The target is a DUF2750 domain-containing protein from Zetaproteobacteria, possibly just one domain of it. The site is a largely helical surface with adjoining loops, and the binder is a 121-residue nanobody.

Target sequence: MRYAPSETELTCLKGMDAAERLHYFITRSMECEEVWSLSNADGWAVREGDAGASIMVWPYRCLAEAFTMQGEHTDAVSLEHFVYHELNELSMNGIRLEILPDHRPGMVLSASELFQIFDRRMDDEQYFIEG

Starting nanobody: QVQLVESGGGLVQAGGSLRLSCAASGFTFEITVDHWYRQAPGKEREWVAAIRVNGRGPHYADSVKGRFTISRDNAKNTVYLQMNSLKPEDTAVYYCNVEVLVNEDDSEFYWGQGTQVTVSA

Numbering runs sequentially along each chain, not by an antibody scheme. All structures and binding effects here were computed, and none has been tested experimentally.

At the start, the nanobody's CDR2 faced target Tyr84, Asp119 and Asp123, its framework met the stretch from His81 to Met92, and CDR3 ran past Ser110 to Gln116. Each round was compared with the parent sequence, meaning the best design up to then.

The first round tried Asp105Ala in CDR3, which made the nanobody bind better in the prediction. Asp105 had sat close to the target's Glu113, like charge against like. Alanine kept that packing and the backbone hydrogen bond to target Ser110, so relief of repulsion is the likely reason. It was carried forward.

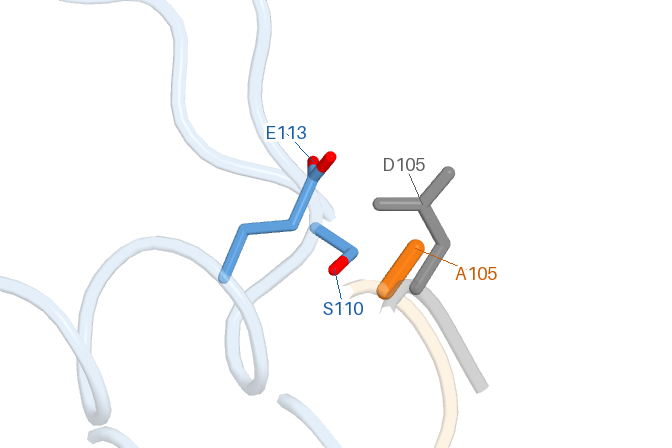
Asp105Ala beside target Ser110 and Glu113, with the old side chain gray, the new one orange and target residues blue. Dashes in these pictures mark polar contacts in a single prediction; the text follows the consensus of the predictions, so the two can differ.

It would seem that Phe109His, also in CDR3, left predicted affinity higher. Phenylalanine had only packed against target Ser91 and Met92. Histidine did the same while hydrogen bonding to target Asn88 and Ser91, so a polar ring probably suited this partly polar patch. It joined the parent sequence.

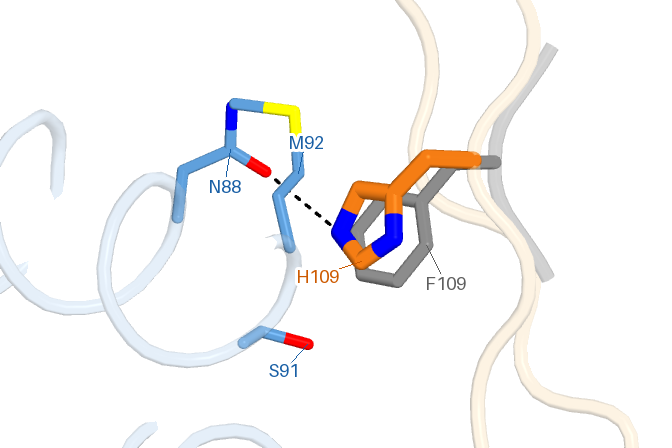
Phe109His with target Asn88, Ser91 and Met92.

The Thr32Val variant, in CDR1, was predicted to perform on par with the parent sequence. These similarly sized residues both just grazed target Phe115, and threonine stayed.

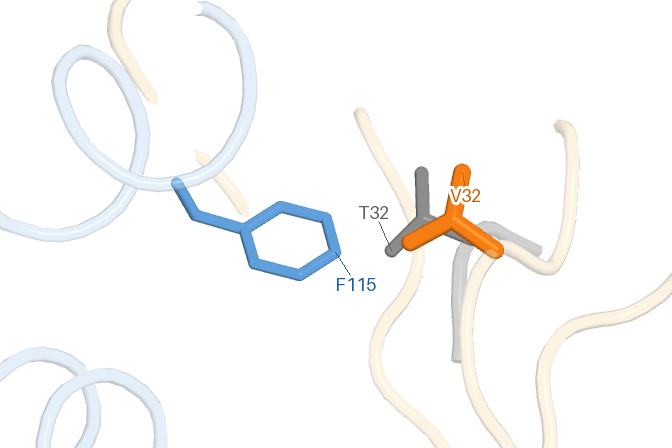
Thr32Val near target Phe115.

Glu99Lys in CDR3 strongly disfavored modeled binding and was dropped. Glutamate had hydrogen bonded to target Ser112. The lysine variant could not be placed reliably on the target, so any explanation, such as a poorly accommodated positive charge, is a guess.

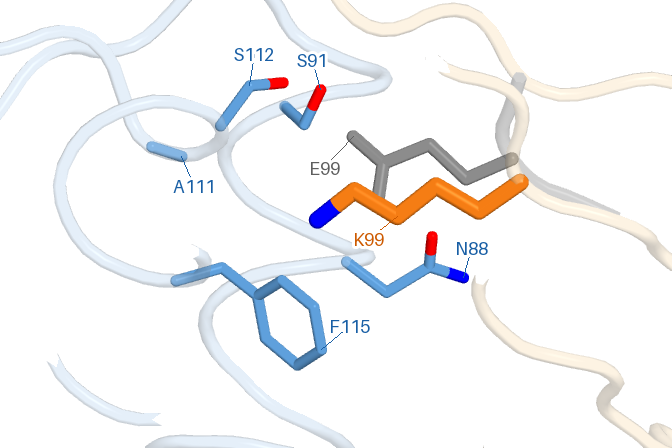
Glu99Lys laid onto the earlier design's pose, near target Asn88, Ser91, Ala111, Ser112 and Phe115.

Set against the parent sequence, His109Lys had inferior predicted binding. Lysine still reached target Asn88 and Met92 but lost both the hydrogen bond and the packing with Ser91. A flexible chain apparently fitted less well than the ring, and histidine was retained.

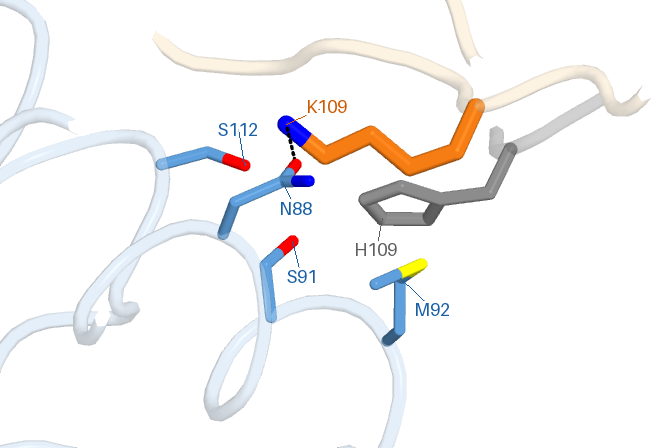
His109Lys with target Asn88, Ser91, Met92 and Ser112.

Glu99Asp made no real difference to computed binding and was not adopted. The shorter acid gave up the hydrogen bond to target Ser112 and only brushed Asn88. That bond therefore looked dispensable, and its loss alone would hardly explain the lysine result.

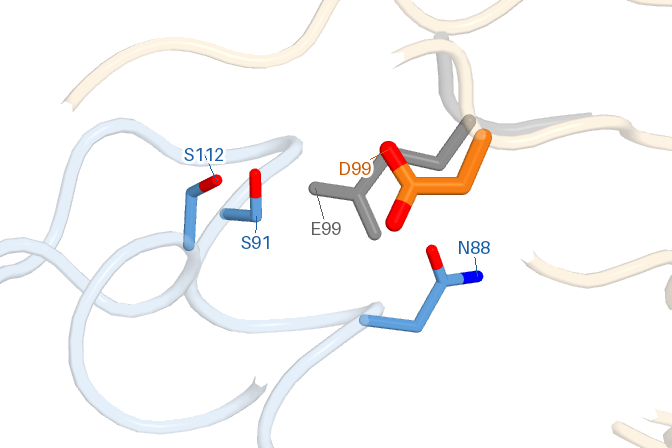
Glu99Asp near target Asn88, Ser91 and Ser112.

Arg52Tyr in CDR2 appeared to lower predicted affinity. Arginine had formed salt bridges with target Asp119 and Asp123. Tyrosine hydrogen bonded to target Tyr84 and Asp119 and packed against both, plus Phe115, but neutral contacts probably could not replace a positive charge beside those acids. Arginine stayed.

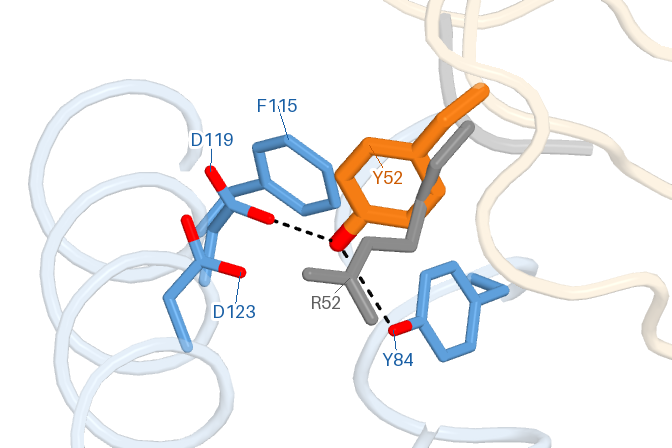
Arg52Tyr among target Tyr84, Phe115, Asp119 and Asp123.

The Arg56Lys variant, in the same loop, performed about as well as the parent sequence in the model. Arginine's salt bridge to target Asp123 disappeared and lysine found no lasting partner, suggesting that this bridge contributed little. The substitution was not kept.

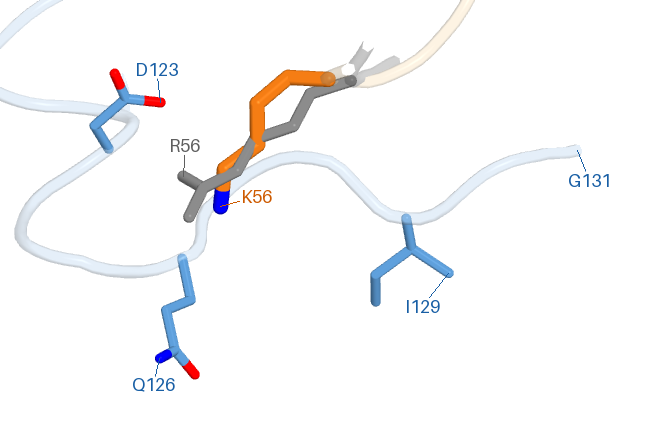
Arg56Lys near target Asp123, Gln126, Ile129 and Gly131.

Phe29Glu/Gly57Arg/Glu99Gln, one substitution in each CDR, favored predicted binding, and all three were carried forward. Position 29 had no stable target contact before or after. Where glycine had offered none either, Arg57 formed a salt bridge with target Glu80, packed against Tyr84, Met122 and Tyr127, and hydrogen bonded to the Met122 backbone. Gln99 traded the bond to target Ser112 for packing on Phe115. This round alone could not apportion the credit.

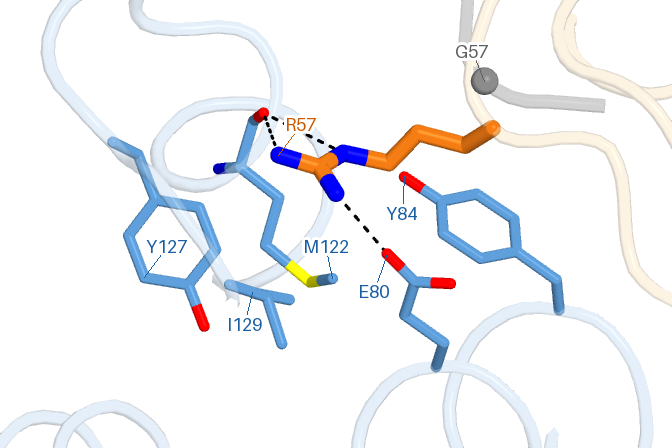
Gly57Arg with target Glu80, Tyr84, Met122, Tyr127 and Ile129.

Glu104Arg in CDR3 gave computed binding indistinguishable from that of the parent sequence. Either residue hydrogen bonded to target Gln116 through its own backbone, which may be why reversing the charge mattered so little. Glutamate remained.

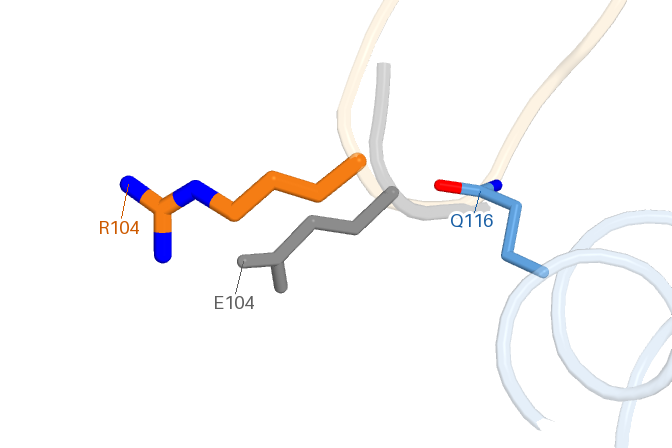
Glu104Arg beside target Gln116.

Arg57Trp made the nanobody bind worse in the model and was discarded. Tryptophan packed broadly against target Glu80, Tyr84, Met122, Tyr127 and Phe128, but lost the salt bridge and the bond to the Met122 backbone. Bulk alone was apparently not enough.

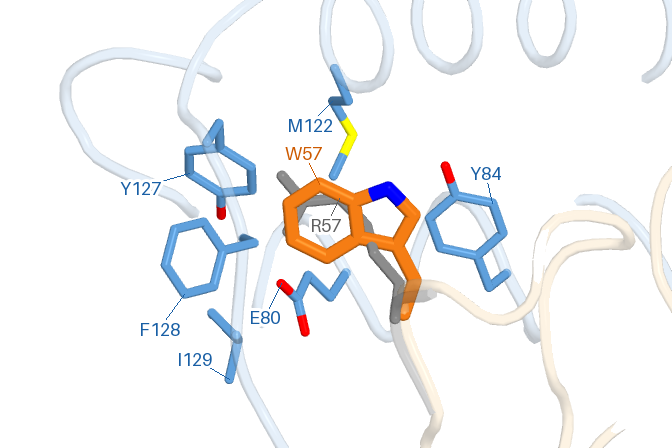
Arg57Trp with target Glu80, Tyr84, Met122, Tyr127, Phe128 and Ile129.

Arg57Asn seemed to leave predicted affinity lower too. The short amide made only glancing contact with target Tyr84 and Met122. Together with the tryptophan result, this suggested that the position benefited from both reach and positive charge, and arginine stayed.

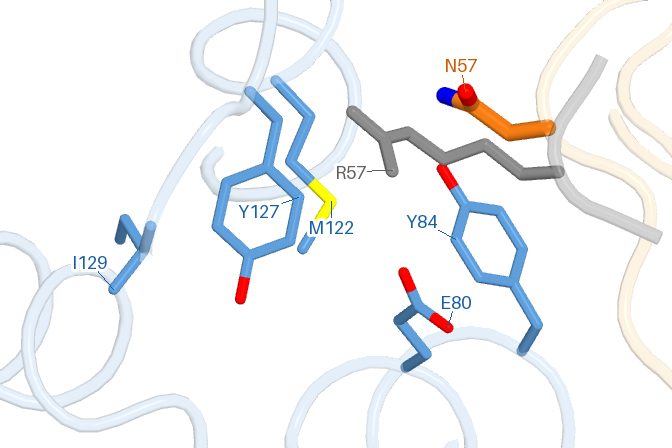
Arg57Asn near target Glu80, Tyr84, Met122, Tyr127 and Ile129.

The Asn54Arg variant, in CDR2, was predicted to outperform the parent sequence and replaced it. A hydrogen bond to target Asp123 became a salt bridge, plausibly a better match for this acidic patch. The neighbors shifted as well: binder Arg56 lost its bridge to Asp123, and Arg57 traded its bonds with target Glu80 and Met122 for a hydrogen bond to Tyr84 and packing on Phe128.

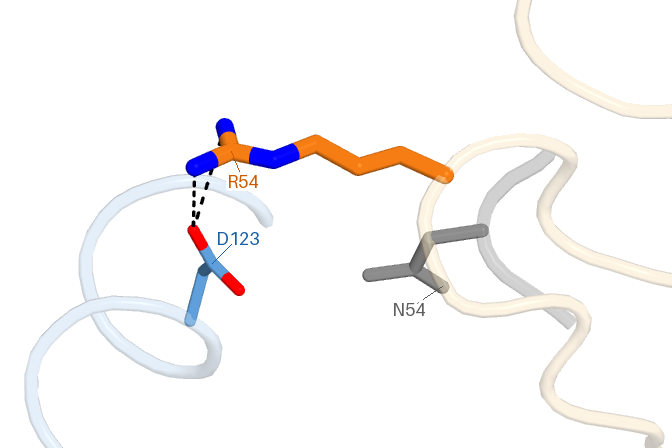
Asn54Arg beside target Asp123.

Arg54Asn/Arg57Thr/His109Leu heavily disfavored modeled binding and was set aside. Position 54 lost its bridge to target Asp123, Thr57 touched Phe128 without bonding to Tyr84, and Leu109 touched Met92 without bonding to Asn88 or Ser91. Each removed polar contacts, but their shares of the loss could not be separated.

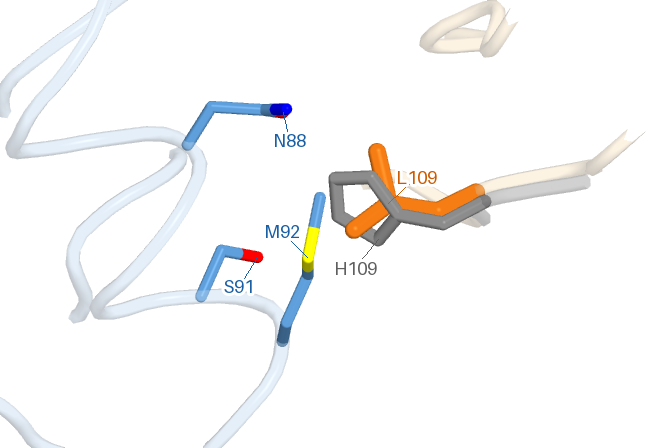
His109Leu with target Asn88, Ser91 and Met92.

Compared with the parent sequence, Pro58Thr in CDR2 showed about equal predicted binding, so proline stayed. Both residues only skimmed target Glu80. Binder Arg54 lost its bridge to target Asp123 at no evident cost, a caution against crediting that bridge alone for the earlier gain.

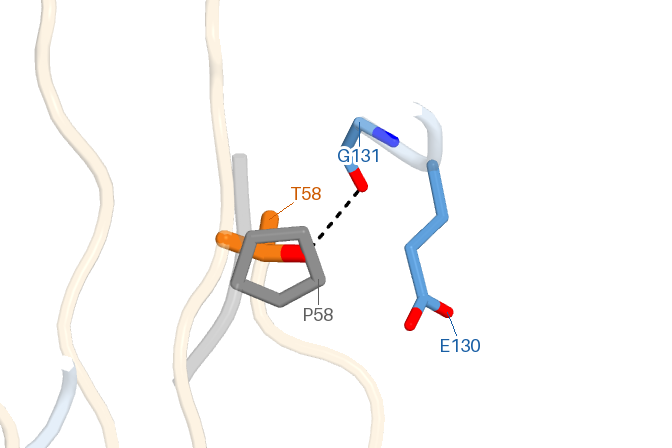
Pro58Thr near target Glu130 and Gly131.

Ile31Pro in CDR1 improved computed binding and was kept. Neither residue held a contact with the target, so the contacts do not explain this. Proline may have stiffened the loop in a useful shape.

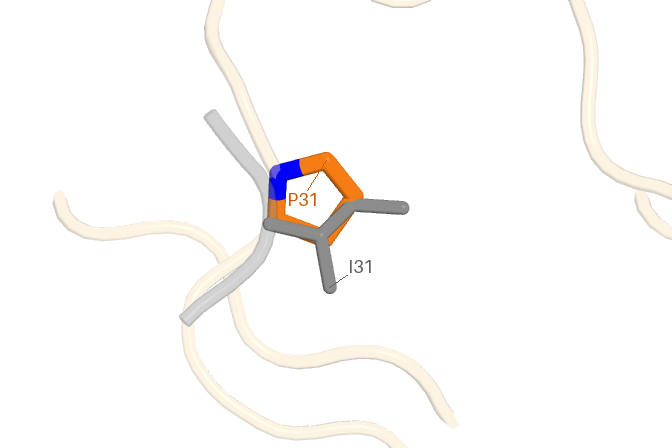
Ile31Pro, with no target residue close enough to be drawn.

Arg52Asn/Ala105Phe/Ser107Pro appeared to reduce predicted affinity and was not taken forward. Asn52 replaced the salt bridges to target Asp119 and Asp123 with a hydrogen bond to Asp119. Phe105 still packed on target Glu113 but lost the backbone bond to Ser110, and Pro107 lost serine's bond to target Ser112. The outcome was consistent with Arg52Tyr, though any of the three could have contributed.

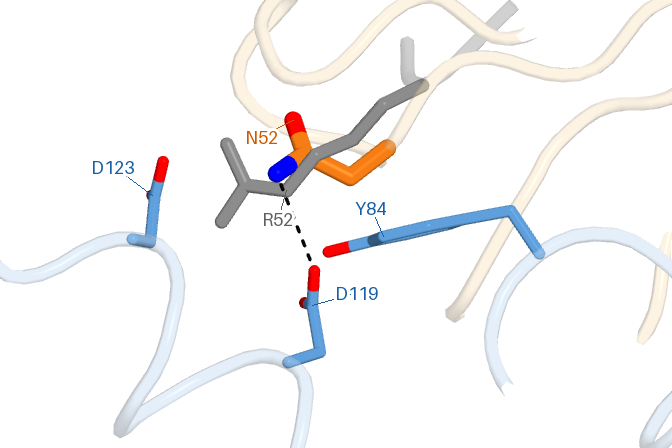
Arg52Asn with target Tyr84, Asp119 and Asp123.

The Thr32Phe variant performed worse than the parent sequence in the prediction and was dropped. Threonine had by now settled against target Phe115. Phenylalanine reached Asp119 as well, while binder Val33 lost its packing on target Tyr84. Since valine had been tolerated earlier, the larger ring may have crowded its surroundings.

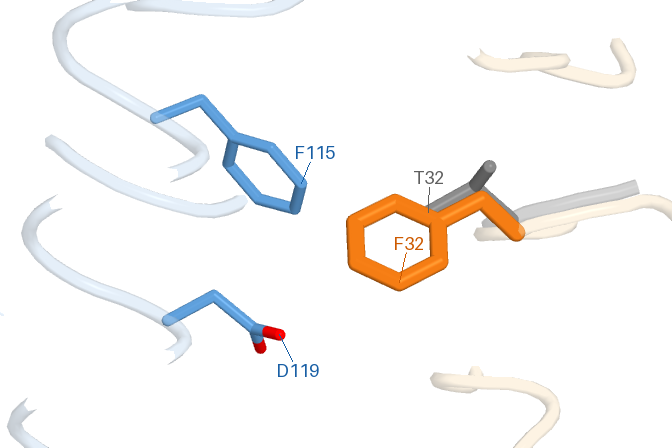
Thr32Phe beside target Phe115 and Asp119.

The best design overall carried Phe29Glu/Ile31Pro/Asn54Arg/Gly57Arg/Glu99Gln/Asp105Ala/Phe109His. It was predicted to bind far better than the starting nanobody, with a confidently modeled interface.

Final nanobody: QVQLVESGGGLVQAGGSLRLSCAASGFTEEPTVDHWYRQAPGKEREWVAAIRVRGRRPHYADSVKGRFTISRDNAKNTVYLQMNSLKPEDTAVYYCNVQVLVNEADSEHYWGQGTQVTVSA

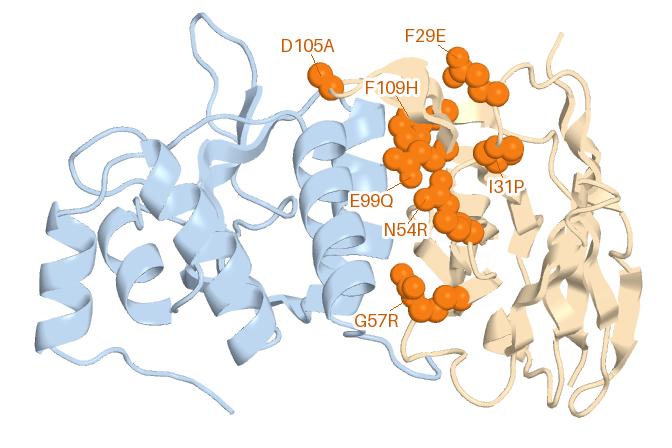
The whole final complex, with the target pale blue, the binder pale orange and side chains that differ from the start as orange spheres.

For this target, the predictions favor long, positive CDR2 side chains facing the acidic patch around Asp119 and Asp123. In the final model, binder Arg52 bridged both acids, while Arg57 bridged Asp119 and contacted Tyr84 and Phe128. Arginine was also favored at 54, although its own bridge did not persist. In CDR3, they favor a polar ring at 109 for target Asn88, Ser91 and Met92, and a small neutral residue at 105 beside target Glu113. In CDR1, they favor a small side chain at 32 against target Phe115, and proline at 31.

Binder His35, Tyr37, Arg45, Trp47, His59 and Trp111 also carried the interface, covering target residues from Glu80 to Met92, but were never varied. The changes tried at binder positions 56, 58 and 104 made little difference. The predictions argue against an acid at 105, lysine at 99 or 109, a bulky ring at 32, and trading the arginines at 52 or 57 for neutral residues, even ones that pack more widely.